Mutations at the interface of a nanobody with an ABM domain-containing protein

The surface that the nanobody covers lies toward the C-terminus of its target, an ABM domain-containing protein from Alphaproteobacteria. It runs from a helical region through a loop into a strand, and mixes aliphatic side chains, mostly leucines, with acidic ones. All structures and binding outcomes described here are predictions drawn from a modeled interface, and none has been measured.

Target sequence: MSERISLVAYLQAKPGKEQKLVDTLLSLVGPTRQEAGCIDYHLHRSNEDPRRFMFYENWHSKKDLDDHLAKPHLVPLLSRTDELLDGEIELELFTMLSEAPV

Starting nanobody sequence: QVQLQESGGGLVQPGGSLRLSCAASGLPFIIYDASWYRQAPGKERELVATTGSTGKKTQYADSVKGRFTISRDNAKNTVSLQMNSLKPEDTAVYYCNLESVLSLDPEGYWGQGTQVTVSS

In silico complex, binder last:
């Protein structure tokens, strides 16, 4: 089996665009969780910065993550980045060192 | 399959302008930094301009600052280079480059290049 991989993605909303960004990001959750390679896909808001959001994601393999990143159902976010985002999207891959519960 | 297609090159007089475009397909464009490089005959390939994944963070080679503008359109999966006040020294093959912003870096991607020639 391919090694599982985690992705952390940070997104910063433009001032006044927080709710529109949340709505857009929430719209990705259902379709993404339907992908066979998706283990976890969870959207978070920072407790310290109401314009800062984070996806925590776990995928069965790096290939499954790469396939997800190429899916057309990301278009709702991709078509609105100029409108909604302030700054770059920050991404980092992680390897889970602790075992997930069975 | 990933494809990068440059366009917009050509012959122009000194002081003229060109707009290069690079269309990407087969990849999730938003996770890539986009850059233009150029290579003149007998010289090493050099970075001309780069833009972050959302288009907000840009860097330029000193030789092109104030004359060239990089931009990207994430809805159309394109990166463009507006080149103004062109000089003979700007003559080169220009290459589009995409590099993933992920820490476990997949391979970067390069276009085939487009020729820009600045001469009287």
């Amino acid at each position: 089996m391919s090694e599982r991989i985690s992705l952390v993605a940070y997104l910063q909303a433009k001032p006044g665009k927080e709710q529109k960004l949340v709505d857009t990001l929430l719209s990705l959750v259902g379709p993404t969780r339907q992908e066979a390679g998706c283990i976890d896909y969870h959207l978070h808001r920072s407790n310290e910065d109401p314009r800062r959001f984070m996806f925590y994601e776990n995928w069965h393999s790096k290939k499954d993550l790469d396939d997800h990143l190429a899916k057309p159902h990301l278009v709702p976010l991709l078509s609105r980045t100029d409108e909604l985002l302030d700054g770059e999207i920050e991404l980092e891959l992680f390897t889970m060192l602790s075992e997930a519960p069975v | 399959q990933v494809q990068l297609q440059e366009s917009g090159g050509g012959l122009v007089q000194p002081g003229g302008s060109l707009r290069l475009s690079c269309a990407a397909s087969g990849l999730p464009f938003i996770i890539y930094d986009a850059s233009w490089y150029r290579q003149a005959p007998g010289k090493e390939r050099e970075l001309v301009a780069t833009t972050g994944s959302t288009g907000k963070k840009t860097q330029y080679a000193d030789s092109v600052k104030g004359r060239f503008t990089i931009s990207r359109d994430n809805a159309k999966n394109t990166v463009s280079l507006q080149m103004n006040s062109l000089k003979p020294e700007d003559t080169a093959v220009y290459y589009c480059n995409l590099e993933s912003v992920l820490s476990l870096d997949p391979e970067g991607y390069w276009g085939q290049g487009t020729q820009v020639t600045v001469s009287s």

Residues are numbered sequentially along each chain, without an antibody numbering scheme. In the starting model, Pro28, Ile30 and Ile31 of the nanobody's CDR1 lie against a hydrophobic patch that includes target Leu69, Leu78, Ile89 and Leu91. CDR2 hydrogen-bonds to the target loop from Leu85 to Glu88, CDR3 rests on target Leu91 and Leu93, and framework Ala75 meets target Ser79.

1. Gly52Ile, in CDR2, ranks worse than the starting design. The glycine only grazes target Glu88, and the mutant cannot be placed reliably on the target. A branched side chain may not fit so close to the target loop, or CDR2 may need the backbone freedom of glycine. The starting design is kept.

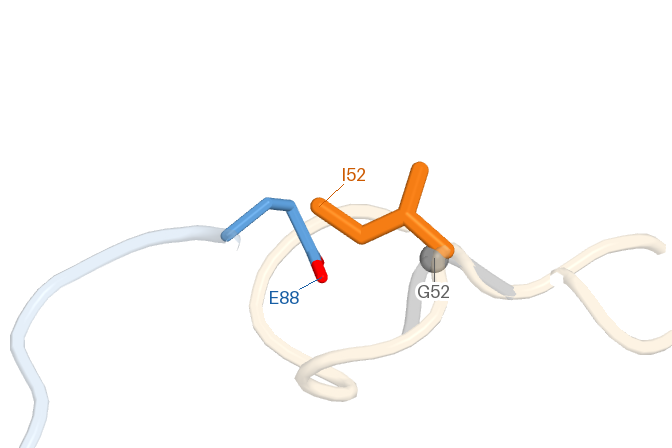
Gly52Ile, laid onto the earlier design's pose, with the old side chain in gray, the new one in orange and target Glu88 in blue. Dashes in these pictures mark polar contacts in a single prediction; the text goes by what most predictions agree on, which may be fewer bonds.

2. Ser103Pro, in CDR3, is predicted to be neutral. The serine has no stable contact with the target, so there may be little to lose here. The placement of the proline mutant is uncertain, however, and the mutation is not carried forward.

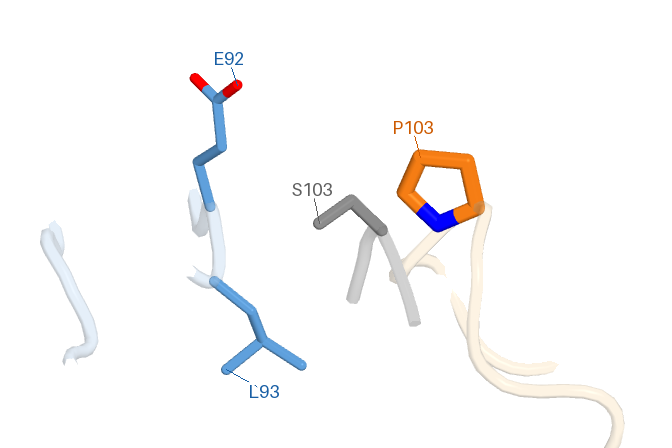
Ser103Pro, with target Glu92 and Leu93.

3. Pro28Ile, in CDR1, is predicted to impair binding. The proline sits against target Leu69 and Ala70, whereas the mutant has no dependable binding geometry. Isoleucine is also hydrophobic, which suggests that the compact size or rigid backbone of proline is what suits this site. Pro28 stays.

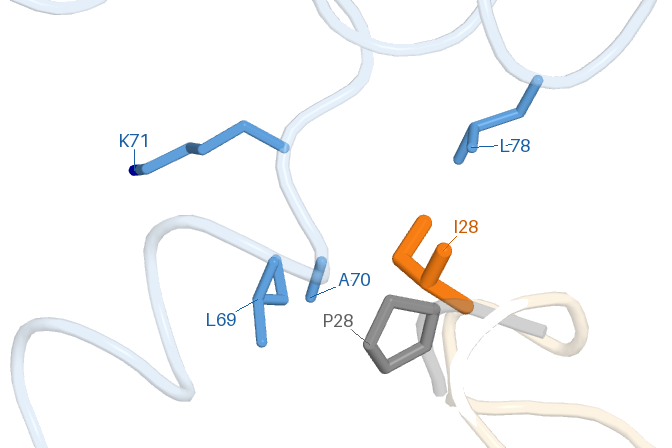
Pro28Ile, with target Leu69, Ala70, Lys71 and Leu78.

4. Lys56Ser, in CDR2, gives a far better predicted binder. The lysine hydrogen-bonds to the backbone of target Leu85 but brings its positive charge close to target Lys14. Serine gives up that bond, keeps the contact with target Gly87 and the bond from its own backbone to target Glu88, and adds a hydroxyl bond to the same glutamate. Relief of the repulsion, together with a short polar side chain suited to the loop, probably explains the gain. It comes even though binder Lys57 loses its backbone bond to target Glu88 and binder Asp33 now lies near that like charge. This mutant becomes the best design so far.

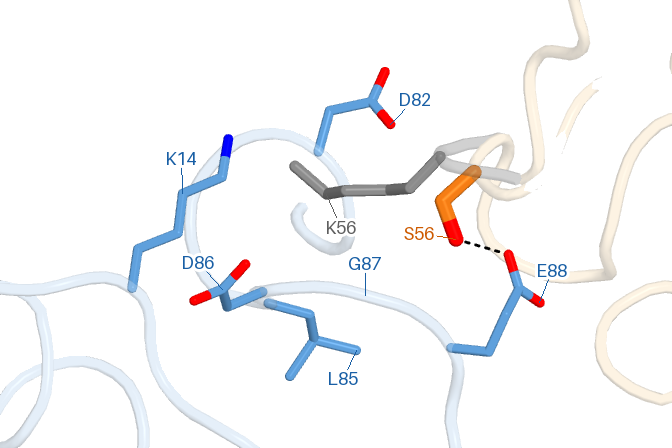
Lys56Ser, with target Lys14, Leu85, Gly87 and Glu88 among the residues drawn.

5. Thr54Ser, in CDR2, ranks worse than the best design so far. The threonine hydrogen-bonds to the backbone of target Gly87, engages target Glu88 through both backbone and side chain, and lies against target Glu88 and Ile89. Serine preserves these bonds and adds one from its backbone to target Thr81, while binder Asp33 is no longer close to target Glu88. The contact with target Ile89 disappears, however, so the threonine methyl group may supply useful packing in this setting. Thr54 is retained.

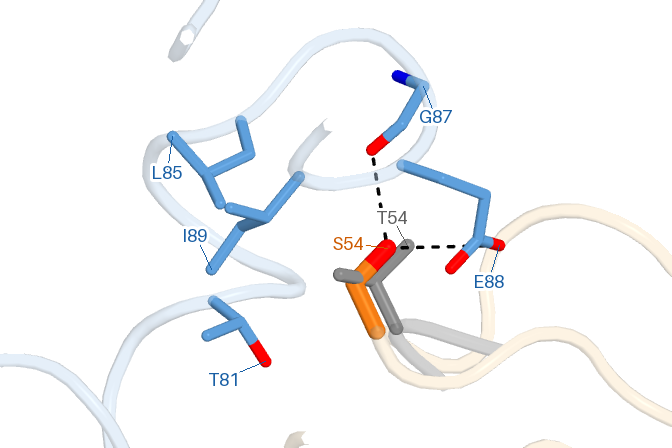
Thr54Ser, with target Thr81, Gly87, Glu88 and Ile89.

6. Ile31Leu, in CDR1, yields a poorer predicted binder. Isoleucine spans target Leu69 and Leu91, whereas leucine reaches only the former. Binder Leu104 also loses contact with target Leu93. Binder Ser56 gains a contact with target Glu88, and binder Asp105 is no longer near the like charge of target Asp66, but these changes apparently do not make up for thinner hydrophobic coverage of the strand. The mutation is discarded.

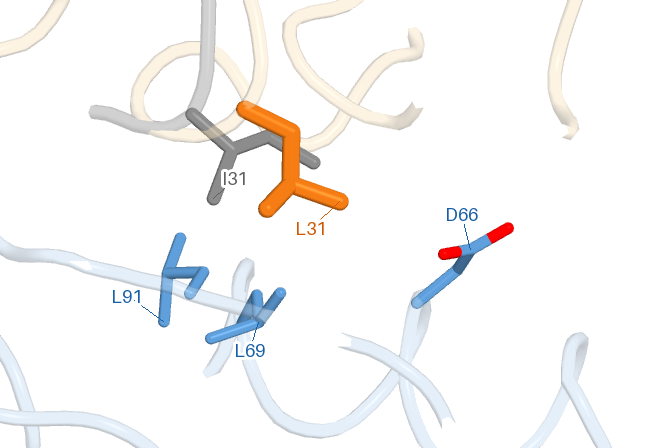
Ile31Leu, with target Asp66, Leu69 and Leu91.

7. Ser53Asn, in CDR2, is predicted to improve binding. Serine bonds to target Glu88 through both its backbone and its hydroxyl. Asparagine keeps the backbone bond, and its longer side chain bonds to the backbone of target Ile89 instead. Nearby, binder Ser56 trades its side-chain bond to target Glu88 for one to the backbone of target Gly87, binder Lys57 regains its backbone bond to target Glu88, and binder Asp33 no longer sits near that glutamate. Bonds to the target's main chain may hold CDR2 more precisely than bonds to a flexible side chain. The best design so far now carries Ser53Asn and Lys56Ser.

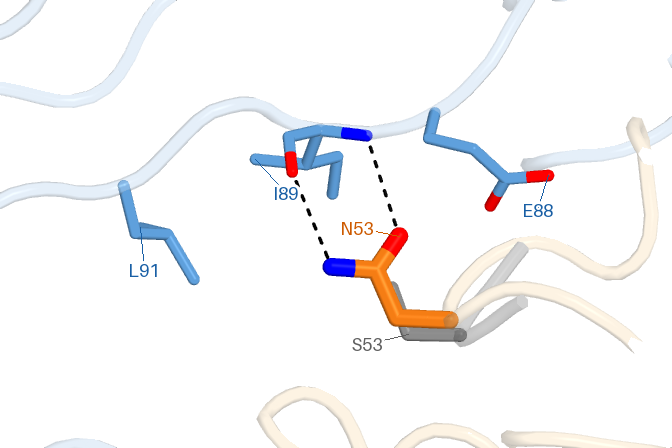
Ser53Asn, with target Glu88, Ile89 and Leu91.

8. Thr54Tyr is predicted to be strongly deleterious. Threonine lies within the hydrogen-bond network around target Gly87 and Glu88, and no reliable complex emerges with tyrosine. The aromatic ring is probably too large for the site and would carry its hydroxyl well beyond those partners. The mutant is set aside.

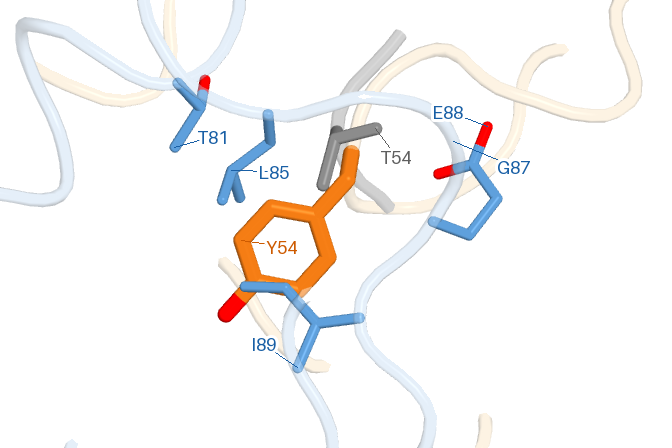
Thr54Tyr, laid onto the earlier design's pose, with target Thr81, Leu85, Gly87, Glu88 and Ile89.

9. Asp33Thr, in CDR1, is predicted to be tolerated, with essentially no change in rank. Neither residue contacts the target persistently. Because the aspartate is already clear of target Glu88 in the best design so far, there is presumably little repulsion left to remove. Asp33 is kept.

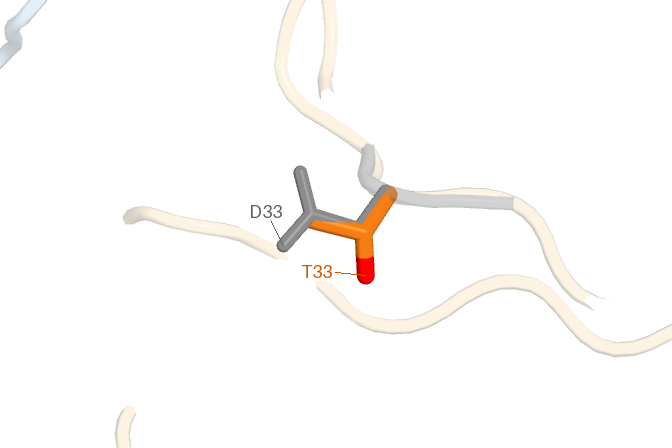
Asp33Thr, with no target residue close enough to be drawn.

10. Pro28Leu ranks far worse than the best design so far. Proline touches target Leu69 in this background, and leucine extends that contact to target Leu74 and Leu78. At the same time, Asn74 of the binder framework loses its contact with target Leu78. The added hydrophobic contacts do not explain the decline, although the larger side chain may displace the framework or alter the shape of CDR1. The mutation is not adopted.

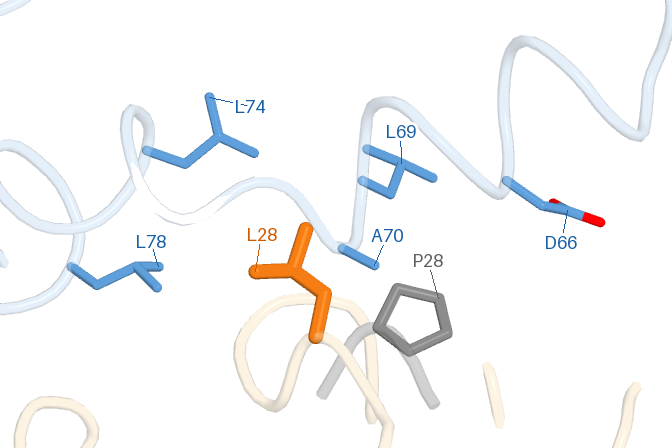
Pro28Leu, with target Leu69, Leu74 and Leu78 among the residues drawn.

11. Asn53Phe is predicted to be severely damaging. Phenylalanine has no polar group to replace the asparagine's bond to the backbone of target Ile89, and the mutant's position on the target is unresolved. Both the missing bond and the bulk of the ring could contribute. Asn53 remains.

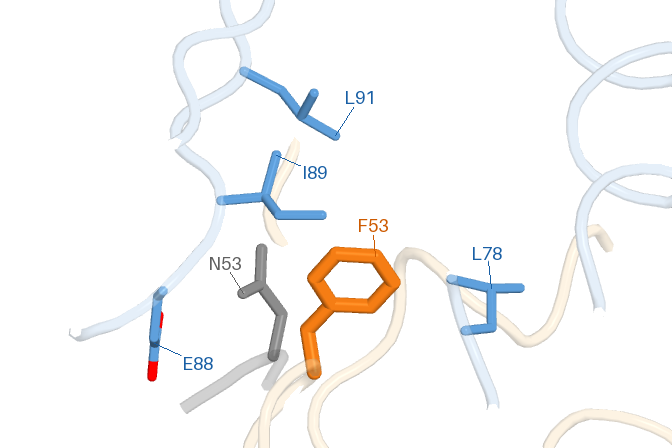
Asn53Phe, with target Leu78, Glu88, Ile89 and Leu91.

12. Gly52Asn makes a far poorer predicted binder. The glycine has only a marginal contact with target Glu88, yet the mutant cannot be positioned with any certainty. Since a polar and a hydrophobic replacement both rank below glycine, the likely requirement is space or backbone flexibility. Gly52 is retained.

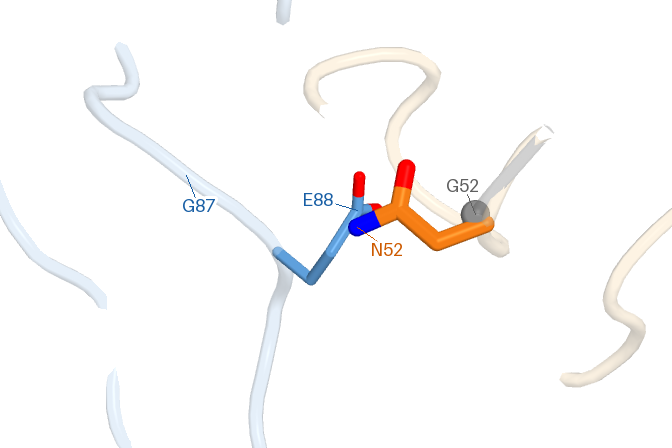
Gly52Asn, laid onto the earlier design's pose, with target Gly87 and Glu88.

13. Glu99Arg, in CDR3, ranks about level with the best design so far. Neither side chain has a lasting contact with the target. Reversing a charge that does not reach the surface seems to offer little, even though that surface is acidic. The mutation is not carried forward.

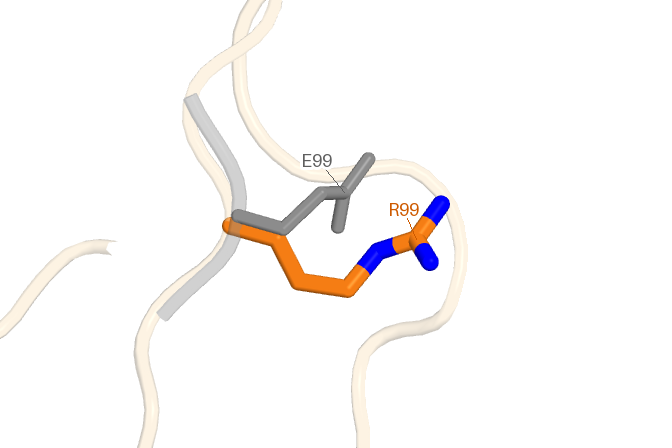
Glu99Arg, with no target residue near enough to be shown.

14. Thr54Glu is predicted to impair binding greatly. The modeling gives no trustworthy arrangement for the mutant, so the cause can only be inferred. Glutamate removes the hydroxyl that bonds to target Gly87 and Glu88, and would put a longer, negatively charged side chain beside the target's own carboxylate. The best design so far is unchanged.

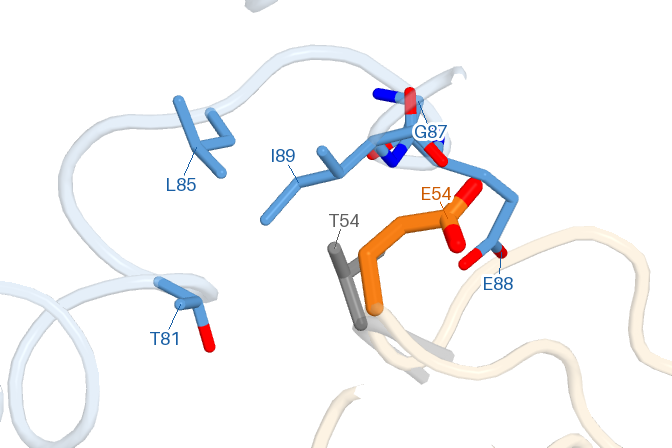
Thr54Glu, laid onto the earlier design's pose, with target Thr81, Leu85, Gly87, Glu88 and Ile89.

15. Pro28Ala, Thr54Ser and Ser100Thr together are predicted to be neutral. Ala28 keeps the proline's contact with target Leu69, and position 100 has no regular partner on the target with either residue. Ser54 retains the bonds to target Gly87 and Glu88 and loses contact with target Ile89. It also touches target Leu85 and bonds through its backbone to target Thr81 and the backbone of target Asp82. Elsewhere, binder Asn74 gains a bond to target Thr81, binder Lys57 shifts its packing from target Glu88 to Gly87, and binder Ser56 loses its backbone bond to target Glu88. Gains and losses may cancel, but the individual effects cannot be separated, and the combination is not kept.

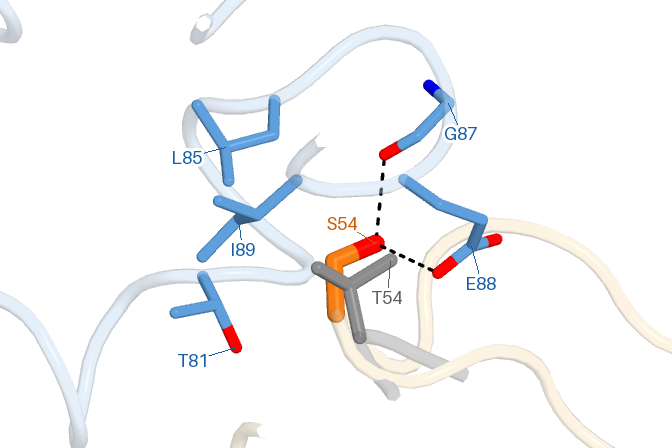
Thr54Ser in mutant 15, with target Thr81, Leu85, Gly87, Glu88 and Ile89.

16. Pro28Phe is predicted to be highly deleterious. Like leucine, phenylalanine reaches beyond target Leu69 to target Leu74 and Leu78, and binder Asn74 again loses contact with target Leu78. Isoleucine, leucine and phenylalanine all rank below proline, while alanine appears in a neutral combination, which points to a size limit at this position. Pro28 stays.

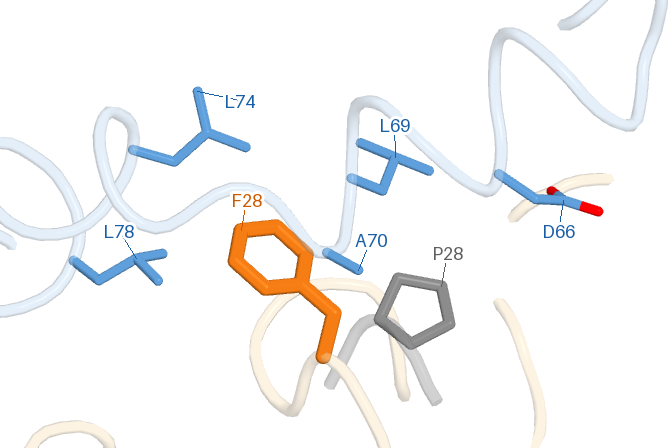
Pro28Phe, with target Leu69, Leu74 and Leu78 among the residues drawn.

17. Thr54Ser, Val101Arg and Ser103Thr together are predicted to be advantageous. Ser54 keeps the bond to the backbone of target Gly87 but leaves target Glu88 and Ile89. It now rests on target Leu85 and bonds through its backbone to target Thr81 and the backbone of target Asp82. In CDR3, Val101 lies against target Leu91, whereas Arg101 lies against target Glu88, and position 103 still has no consistent contact. Binder Asn53 and Ser56 lose their backbone bonds to target Glu88, and Ser56 exchanges its packing against target Gly87 for a bond to the backbone of target Leu85. Binder Lys57 gains contact with target Gly87, and binder Asn74 bonds to target Thr81. One reading is that CDR2 settles toward the helix while arginine offers a complementary charge to the glutamate left behind. No single mutation can be credited, since Thr54Ser alone ranks worse in an earlier background and the other two are not tested alone. All three are carried forward.

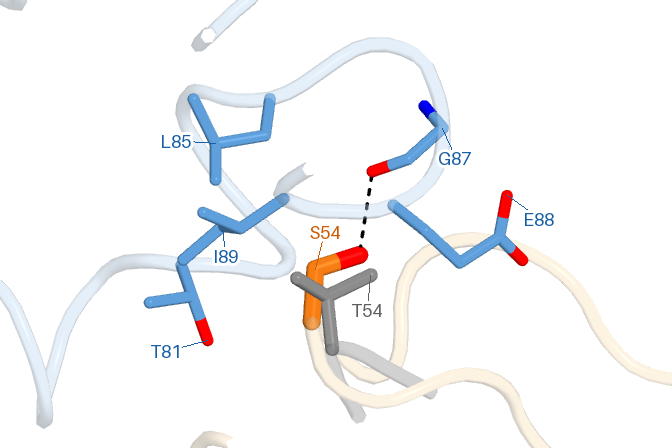
Thr54Ser in mutant 17, with target Thr81, Leu85, Gly87, Glu88 and Ile89.

Mutant 17 is the best design overall, carrying Ser53Asn, Thr54Ser, Lys56Ser, Val101Arg and Ser103Thr. It ranks far better than the starting nanobody, and its interface is predicted with confidence.

Final nanobody sequence: QVQLQESGGGLVQPGGSLRLSCAASGLPFIIYDASWYRQAPGKERELVATTGNSGSKTQYADSVKGRFTISRDNAKNTVSLQMNSLKPEDTAVYYCNLESRLTLDPEGYWGQGTQVTVSS

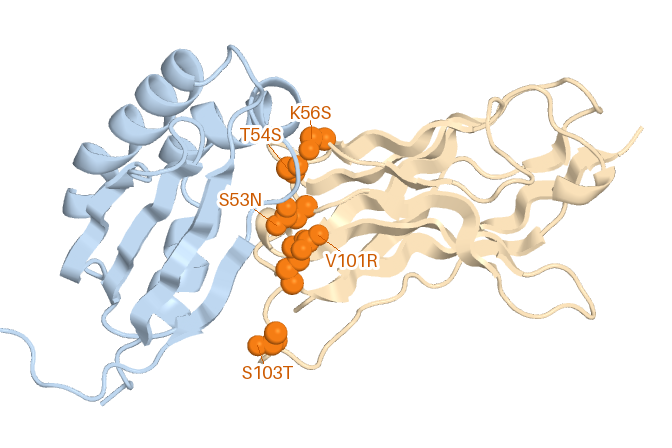
The whole final complex, with the target in pale blue, the binder in pale orange and the side chains that differ from the start as orange spheres.

Against this target, the predictions favor a compact, polar CDR2 that hydrogen-bonds to the target's main chain between Asp82 and Ile89. They prefer glycine at binder position 52, asparagine at 53 to reach the backbone of target Ile89, and a short, uncharged serine at 56. Position 54 suits a small hydroxyl-bearing residue: threonine ranks better in the only direct comparison, while serine is part of the best combination, in which Arg101 meets target Glu88.

Around this polar center, the favored design covers the target's aliphatic residues with closely fitting side chains: Pro28 on target Leu69, Ile30 on target Leu78 and Ile89, Ile31 on target Leu91, and Leu102 along the target strand from Leu91 to Leu93. Framework Asn74 and Ala75 meet the helical region, although their roles, like those of Ile30 and Leu102, rest on modeled contacts alone. The predictions disfavor large hydrophobic residues at binder position 28 even when they add contacts, leucine at 31, added bulk at 52, aromatic rings at 53 or 54, an acid at 54 beside target Glu88, and lysine at 56 beside target Lys14. Single mutations at positions 33, 99 and 103, which lack stable contacts, make little predicted difference.